# Tuning a nanobody against a DUF4286 family protein

Our target is a DUF4286 family protein from a Chloroflexota bacterium.

Here is its sequence: MAKYVFVVLSNSVSDDVDDEFNEWYSGIHVPDFLQFDSVLSARRFTRAEHQFLPSDDALGRRYLAIYEVETDDPAALFEDVHAARVDGRIRPTETIQRDPPPITMLFELTEGPVS

And here is the starting nanobody, numbered sequentially rather than by an antibody scheme: EVQLVESGGGLVQAGGSLGLSCSASGLTFSRYIMGWYRQAPGKQREFVARISIYGTTTYADTVKGRFTISRDNAKNTVYLQMNSLKPEDTAVYYCSSFGLYDPDYWGQGTLVTVSS

Folding the sequences together gives this model.
């Protein structure tokens, strides 16, 4: 099986719903994603105040989720994820910013870990 | 504002064919799963067909082999070709869209009546 990280960068719609967004993300959304056997773990991050380049916010997203994925068929996994959303097995929120939308990307493991 | 607008409904004889279309606006169409659902009078809305963002199709058992869902991302349109129609296919047909991080969107429906 190949190893990947599935990366999701997102915002809440406003500061007023940020607590609700984070509660949904950690308490509902992440567990819903972990239902898939191919999704092994998840970590969530908030954009740090200090960045390598000053004032760099090219992505425009405050929150990052990283899912560790192992699968022979990532397209089949994503079909299952979409079906789960339709079937209610992945529960949505009104608190996630949709314009601009979340940024998603699948990265395949090239090397690692190194030390 | 997201809008889904169905068209193509009407009266058709049993055994006949009818094509439905659904035009979408206010969303990046190629990023959404599109579906067709139907609701007969006095019944719950039921799944008919779905097409993924990758083009994979899924059908309810009751329509498999008779109905074909397709999409044209350049025209922001999803289609339902209905062949070998039966009176039990009579319903209001709803177009729907689904995204991982979006609410479900629904059209207002188009009536299909299949007469004996």
């Amino acid at each position: 099986m190949a190893k990947y990280v599935f990366v999701v960068l997102s915002n809440s719609v406003s500061d007023d719903v940020d607590d609700e967004f984070n509660e949904w993300y950690s308490g509902i959304h992440v567990p819903d994603f972990l239902q898939f056997d191919s999704v092994l773990s998840a970590r969530r991050f908030t954009r740090a105040e200090h960045q390598f380049l000053p004032s760099d916010d090219a992505l425009g997203r405050r929150y990052l989720a990283i899912y560790e994925v192992e699968t022979d068929d990532p397209a089949a996994l994503f079909e299952d994820v979409h079906a789960a959303r339709v079937d209610g097995r992945i529960r949505p929120t009104e608190t996630i910013q949709r314009d601009p939308p979340p940024i998603t990307m699948l990265f395949e493991l090239t090397e690692g870990p190194v030390s | 504002e997201v809008q889904l607008v169905e068209s193509g409904g009407g009266l058709v004889q049993a055994g006949g064919s009818l094509g439905l279309s659904c035009s979408a606006s206010g969303l990046t169409f190629s990023r959404y799963i599109m579906g067709w659902y139907r609701q007969a009078p006095g019944k719950q809305r039921e799944f008919v067909a779905r097409i993924s963002i990758y083009g994979t199709t899924t059908y309810a058992d009751t329509v498999k082999g008779r109905f074909t869902i397709s999409r044209d991302n350049a025209k922001n349109t999803v289609y339902l070709q209905m062949n070998s129609l039966k009176p039990e296919d009579t319903a209001v047909y709803y177009c729907s869209s689904f995204g991982l991080y979006d609410p479900d969107y629904w059209g207002q429906g188009t009536l299909v009546t299949v007469s004996s």

Every structure and every effect on binding we discuss is computed by a predictive model, and none is measured.

## 1. Y101F+D102P

We begin in the binder's CDR3 with Y101F+D102P, which is predicted to weaken binding greatly. Y101 lies against target V8, W24, H29, I96 and P102 and hydrogen-bonds to H29, while D102 forms a salt bridge with target R98. The substitutions remove a hydroxyl and a charge, and constrain the backbone. The model cannot place this mutant reliably, so we cannot tell which change matters. The starting sequence remains our working design.

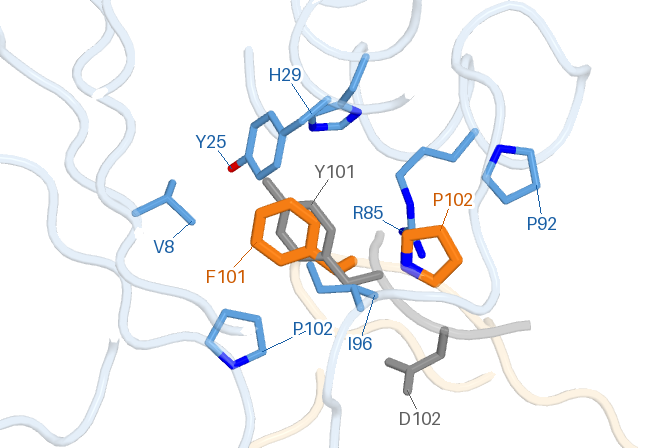
Y101F+D102P near target H29, R85 and I96, with old side chains in gray, new ones in orange and target residues in blue. The close-ups each come from a single predicted structure, whose polar contacts are dashed; only those that persist from model to model count as bonds in the text.

## 2. I33P

Now to CDR1, where I33P leaves predicted binding sharply reduced. The isoleucine rests on target H82 and V86, and with proline there is no trustworthy arrangement to inspect. Proline lacks a backbone NH, so it may disturb the binder's strand as well as that contact.

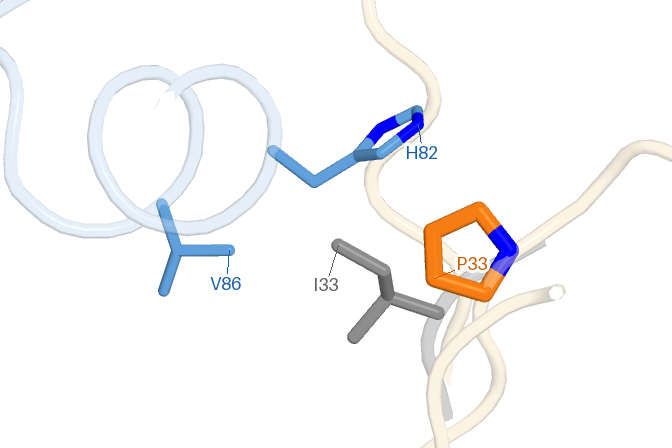
I33P beside target H82 and V86.

## 3. R31W+I33V+D102W

With R31W+I33V+D102W, predicted binding is greatly improved. In CDR1, R31 has no stable partner, whereas W31 reaches target P101. The smaller V33 keeps target V86 and lets go of H82. In CDR3, W102 gives up the salt bridge, but lies against target I96, R98 and P102 and hydrogen-bonds to the backbone of I96.

The neighbors adjust too. Binder Y101 loses target V8 and its hydrogen bond to H29 but gains a backbone bond with T93, and binder P103 settles against target T93 and E94. Aromatic rings plausibly suit this proline-rich loop, though we cannot credit any one substitution. All three enter the working design.

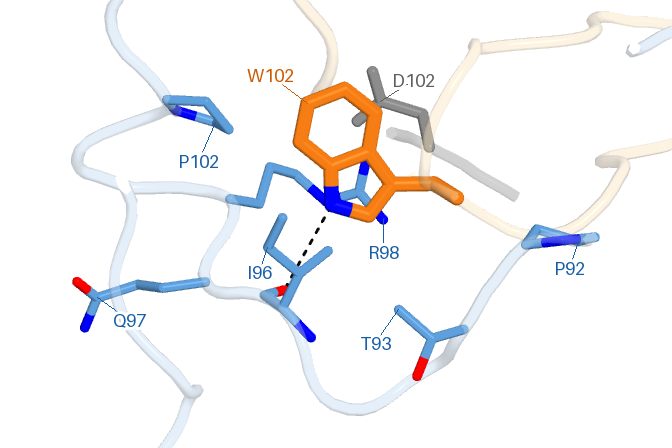
D102W among target I96, Q97, R98 and P102.

## 4. F98L

F98L, in CDR3, is predicted to be harmful. Phenylalanine leans on target V86. Leucine touches both R85 and V86, and binder G26 gains a backbone hydrogen bond to target R98. So the contacts alone don't explain the loss. Perhaps the ring supports the binder's own loop better. We keep F98.

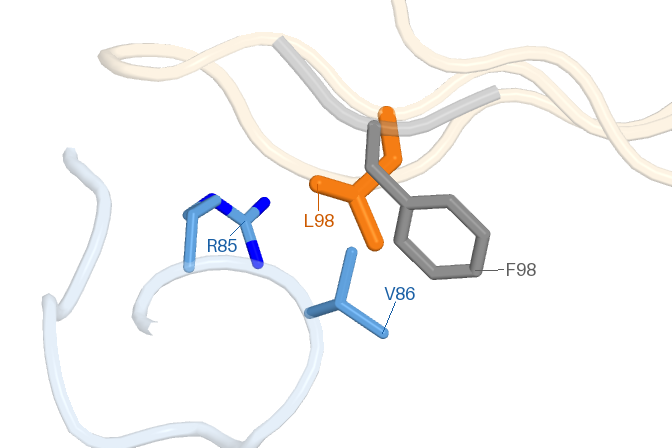
F98L next to target R85 and V86.

## 5. W31D+P103L

The mutant W31D+P103L is much less likely to bind, by the model. Aspartate at 31 loses the contact that tryptophan makes with target P101. Leucine at 103 meets target P92 and E94, where proline meets T93 and E94. We have given up an aromatic surface and a backbone restraint together, and either could be responsible.

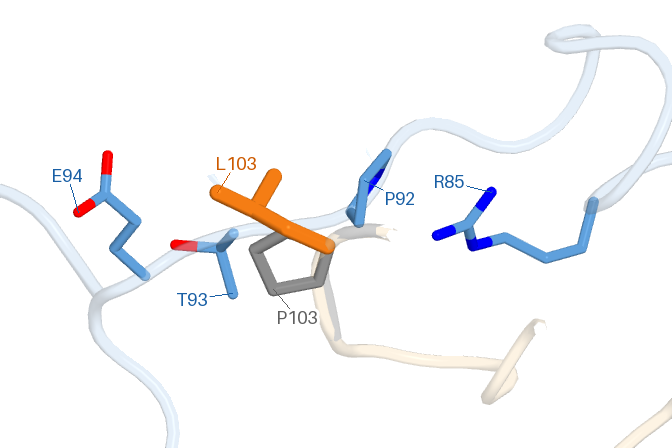
P103L with target R85, P92, T93 and E94.

## 6. Y54F

What about Y54F, in CDR2? Predicted binding is essentially unchanged. Either ring sits against target F78 and E79, which suggests that the hydroxyl contributes little here. The working design keeps its tyrosine.

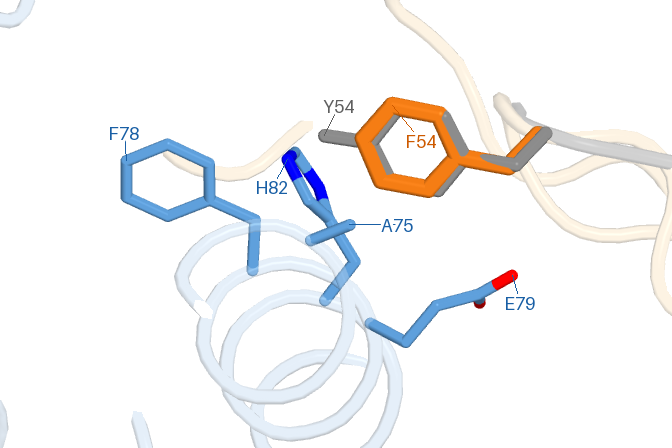
Y54F alongside target A75, F78, E79 and H82.

## 7. P103A

Back in CDR3, P103A is predicted to diminish binding. Proline fits against target T93 and E94, while alanine only grazes R85, P92 and T93. Next door, binder W102 loses its hydrogen bond to the backbone of target I96. We can infer that proline both supplies a contact and helps position its neighbor, and it stays.

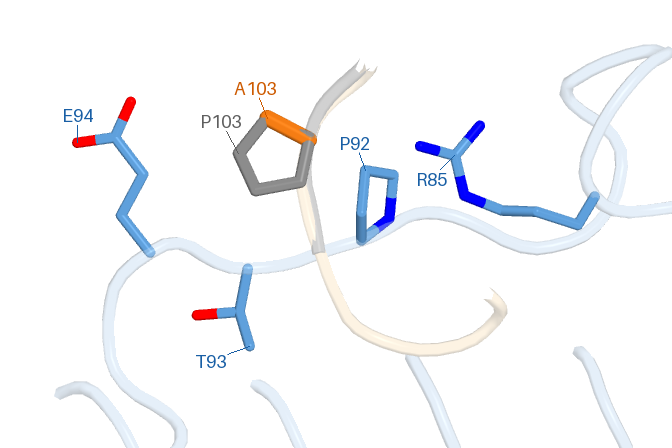
P103A facing target R85, P92, T93 and E94.

## 8. R50S+G99L+L100I

Together, R50S+G99L+L100I are predicted to be very harmful. In CDR2, serine loses the arginine's contact with target V86. In CDR3, L99 preserves the backbone hydrogen bond to target R85, and I100 adds target H29 and F33 to the existing I90 contact. That hardly accounts for so large a drop. The loop may need glycine's freedom or dislike isoleucine's branching, but neither is tested alone.

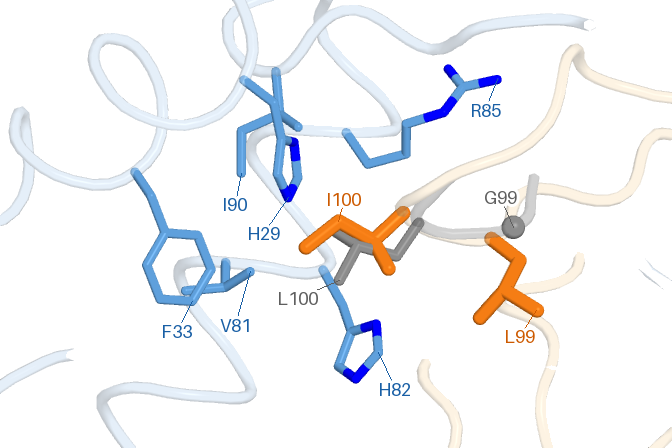
G99L+L100I amid target H29, F33, R85 and I90.

## 9. R50I

R50I is predicted to be harmless, with no real gain either. Isoleucine makes no lasting contact with the target, so the arginine's touch on target V86 looks dispensable. That points our suspicion in the previous mutant toward the CDR3 substitutions, although serine and isoleucine need not behave alike. We carry on with R50.

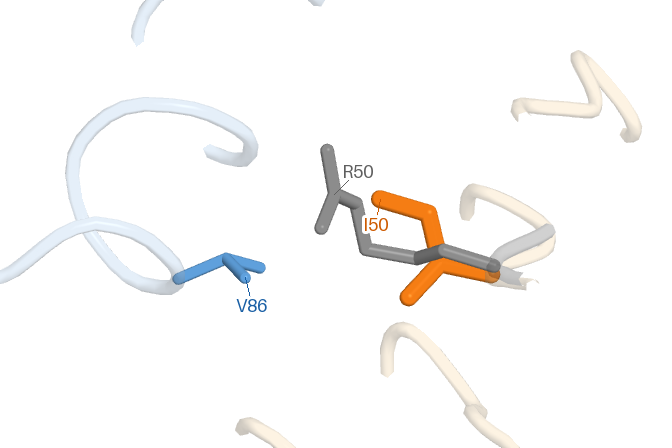
R50I near target V86.

## 10. T56S+F98L

For T56S+F98L, predicted binding is reduced. In CDR2, S56 fails to keep the threonine's hydrogen bond to target E79, and binder S52 loses its bond to the same glutamate. L98 again touches target R85 as well as V86. Remember that F98L is unfavorable alone, so we cannot assume the serine adds any harm.

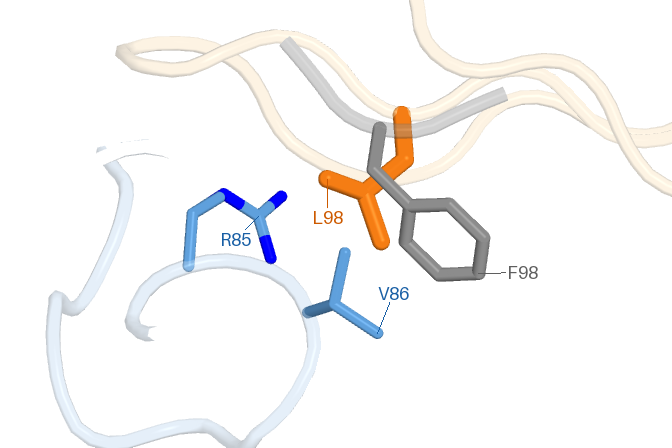
F98L against target R85 and V86.

## 11. T56V

T56V leaves predicted binding about where it is. Valine has nearly the shape of threonine, with a methyl replacing the hydroxyl, and it rests against target E79 without hydrogen-bonding to it. Apparently that bond is not essential. The working design retains T56.

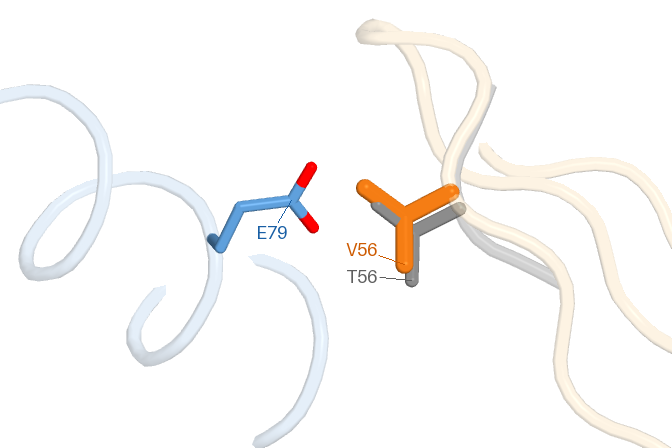
T56V beside target E79.

## 12. P103L

On its own, P103L is predicted to weaken binding severely. Leucine leaves target T93 and E94 for R98, and the binder shifts. Its W31 comes off target P101, and its Y101 and W102 lose backbone hydrogen bonds to target T93 and R85, respectively. New contacts elsewhere, including with target A75 and V8, evidently don't compensate. This substitution could be enough to explain mutant 5.

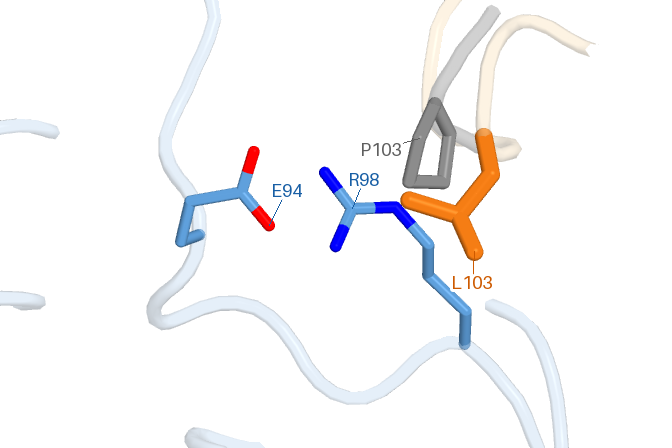
P103L near target E94 and R98, with the old binder laid onto the new pose.

## 13. S52A+I53Y+Y101H

The model finds S52A+I53Y+Y101H far less likely to bind. In the working design, S52 hydrogen-bonds to target E79, I53 touches target H82, and Y101 nestles among target H29, I96 and P102. The mutant has no dependable placement for comparison. Notice that both mutants replacing Y101 end this way, which hints at its importance, though each carries other substitutions.

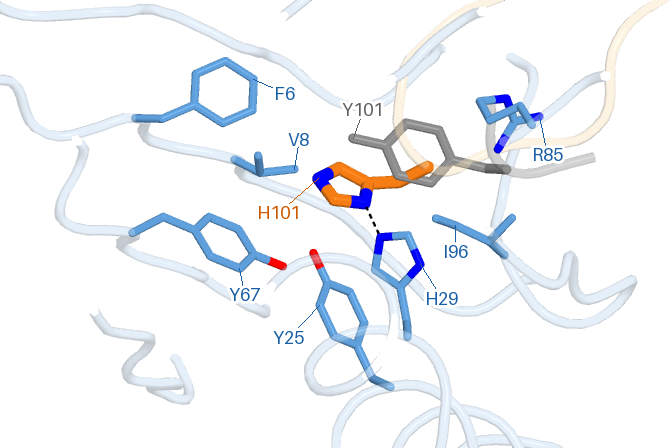
Y101H surrounded by target V8, Y25, H29 and I96.

## 14. W31P+V33I

In CDR1, W31P+V33I is predicted to diminish binding heavily. Proline loses the tryptophan's contact with target P101, while isoleucine regains target H82 alongside V86. The missing ring, or proline's effect on the loop, seems the likelier cause, but this pair doesn't isolate it.

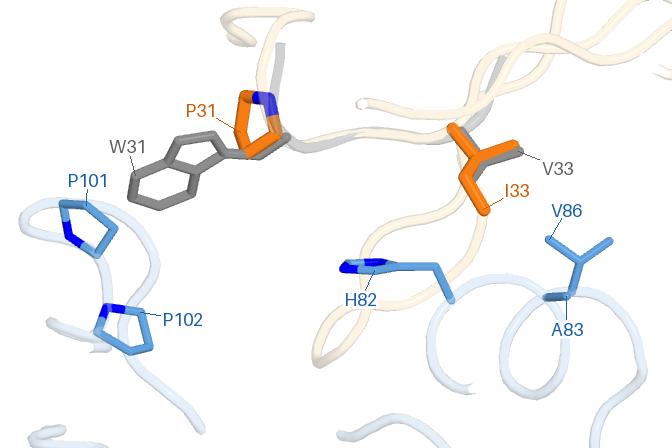
W31P+V33I with target H82, V86, P101 and P102.

## 15. I53P

I53P, in CDR2, is predicted to strengthen binding. Proline sits against target H82 just as isoleucine does. Meanwhile, binder Y54 leaves target F78 and E79, and binder L100 picks up target H29. This exchange offers no obvious explanation, though proline may hold CDR2 in a favorable turn. P53 joins the working design.

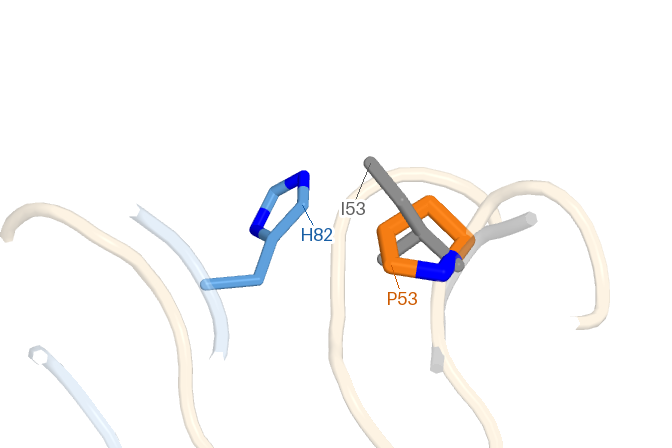
I53P next to target H82.

## 16. P53H+P103H

Predicted binding falls steeply with P53H+P103H. H53 keeps the contact with target H82 and even adds a hydrogen bond to it. H103, however, abandons target T93 and E94 for R98, as leucine does in mutant 12. That resemblance implicates position 103, although losing either proline could contribute. We keep both.

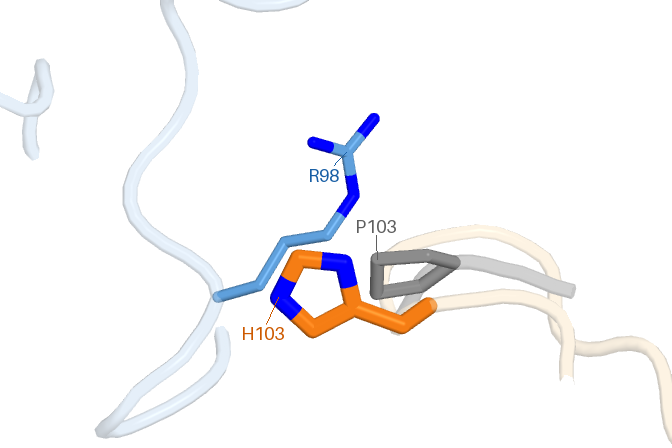
P103H near target R98, with the old binder superimposed on the new pose.

## 17. S52N+P103N+Y105W

S52N+P103N+Y105W is predicted to be strongly harmful. N52 still hydrogen-bonds to target E79. N103 swaps proline's fit against target T93 and E94 for a hydrogen bond to E94. Farther along CDR3, W105 merely brushes target R98, to which the tyrosine hydrogen-bonds. We cannot divide the blame, but the result again fits a preference for proline at 103.

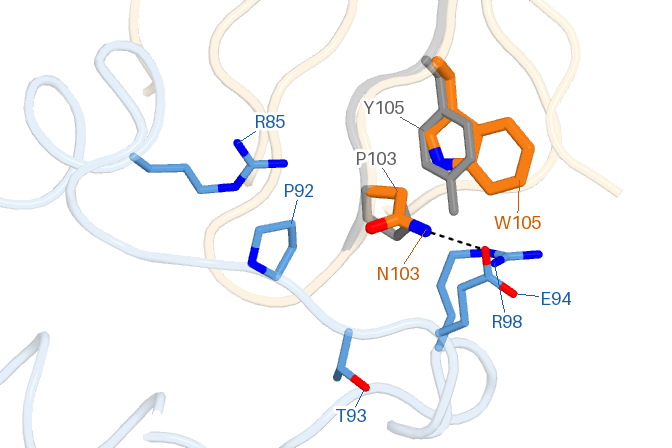
P103N+Y105W with target T93, E94 and R98.

## 18. G26D+W31Y

Returning to CDR1, G26D+W31Y is predicted to boost binding. Glycine scarcely reaches target R98, whereas D26 makes both a salt bridge and a backbone hydrogen bond with it. Y31 keeps a ring against target P101, though it gives up P102. Elsewhere, binder W102 gains target P101 but loses its hydrogen bond to I96, and binder Y105 loses its bond to target R98. Charge pairing is an appealing explanation, but the substitutions come together, and we carry both forward.

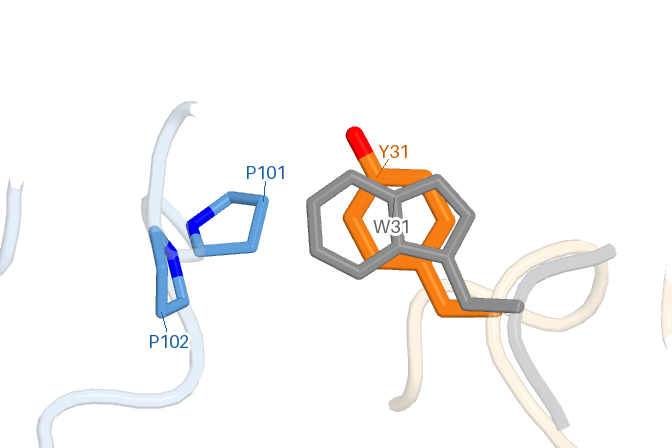
W31Y beside target P101 and P102.

## What this target wants from a binder

The best design overall carries G26D+R31Y+I33V+I53P+D102W. It is predicted to bind far better than the start, and the model is confident about its interface.

Here is its sequence: EVQLVESGGGLVQAGGSLGLSCSASDLTFSYYVMGWYRQAPGKQREFVARISPYGTTTYADTVKGRFTISRDNAKNTVYLQMNSLKPEDTAVYYCSSFGLYWPDYWGQGTLVTVSS

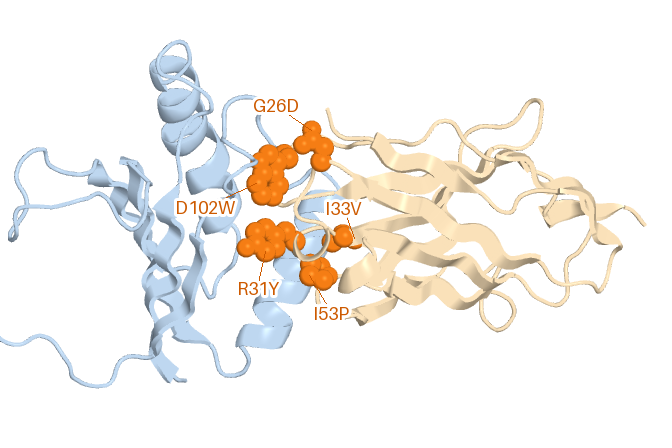
The whole final complex, with the target in pale blue, the binder in pale orange and side chains that differ from the start as orange spheres.

So what do the predictions favor? At the center, they favor a CDR3 with aromatic side chains and a well-defined shape. Binder Y101 and W102 cover the surface around target H29, I96 and P102, F98 rests on target V86, and L100 supplies a nonpolar contact with target V81 and I90. Target R85 is held by the binder's D104 and the backbones of G99 and W102. Our clearest evidence is for proline at 103, against target T93 and E94.

Around that center, the favored designs offer an aromatic residue at 31 for target P101, an acid at 26 for target R98, and compact nonpolar residues at 33 and 53 for target H82 and V86. Of those choices, only proline at 53 is shown to help by itself. Positions 50, 54 and 56 each tolerate the single substitution tried.

The predictions argue against replacing P103 or putting leucine at 98. More tentatively, they argue against replacing Y101, altering G99 and L100, or removing the aromatic ring at 31. And proline has to be judged site by site: it is favored at 53 and 103, but strongly disfavored at 33.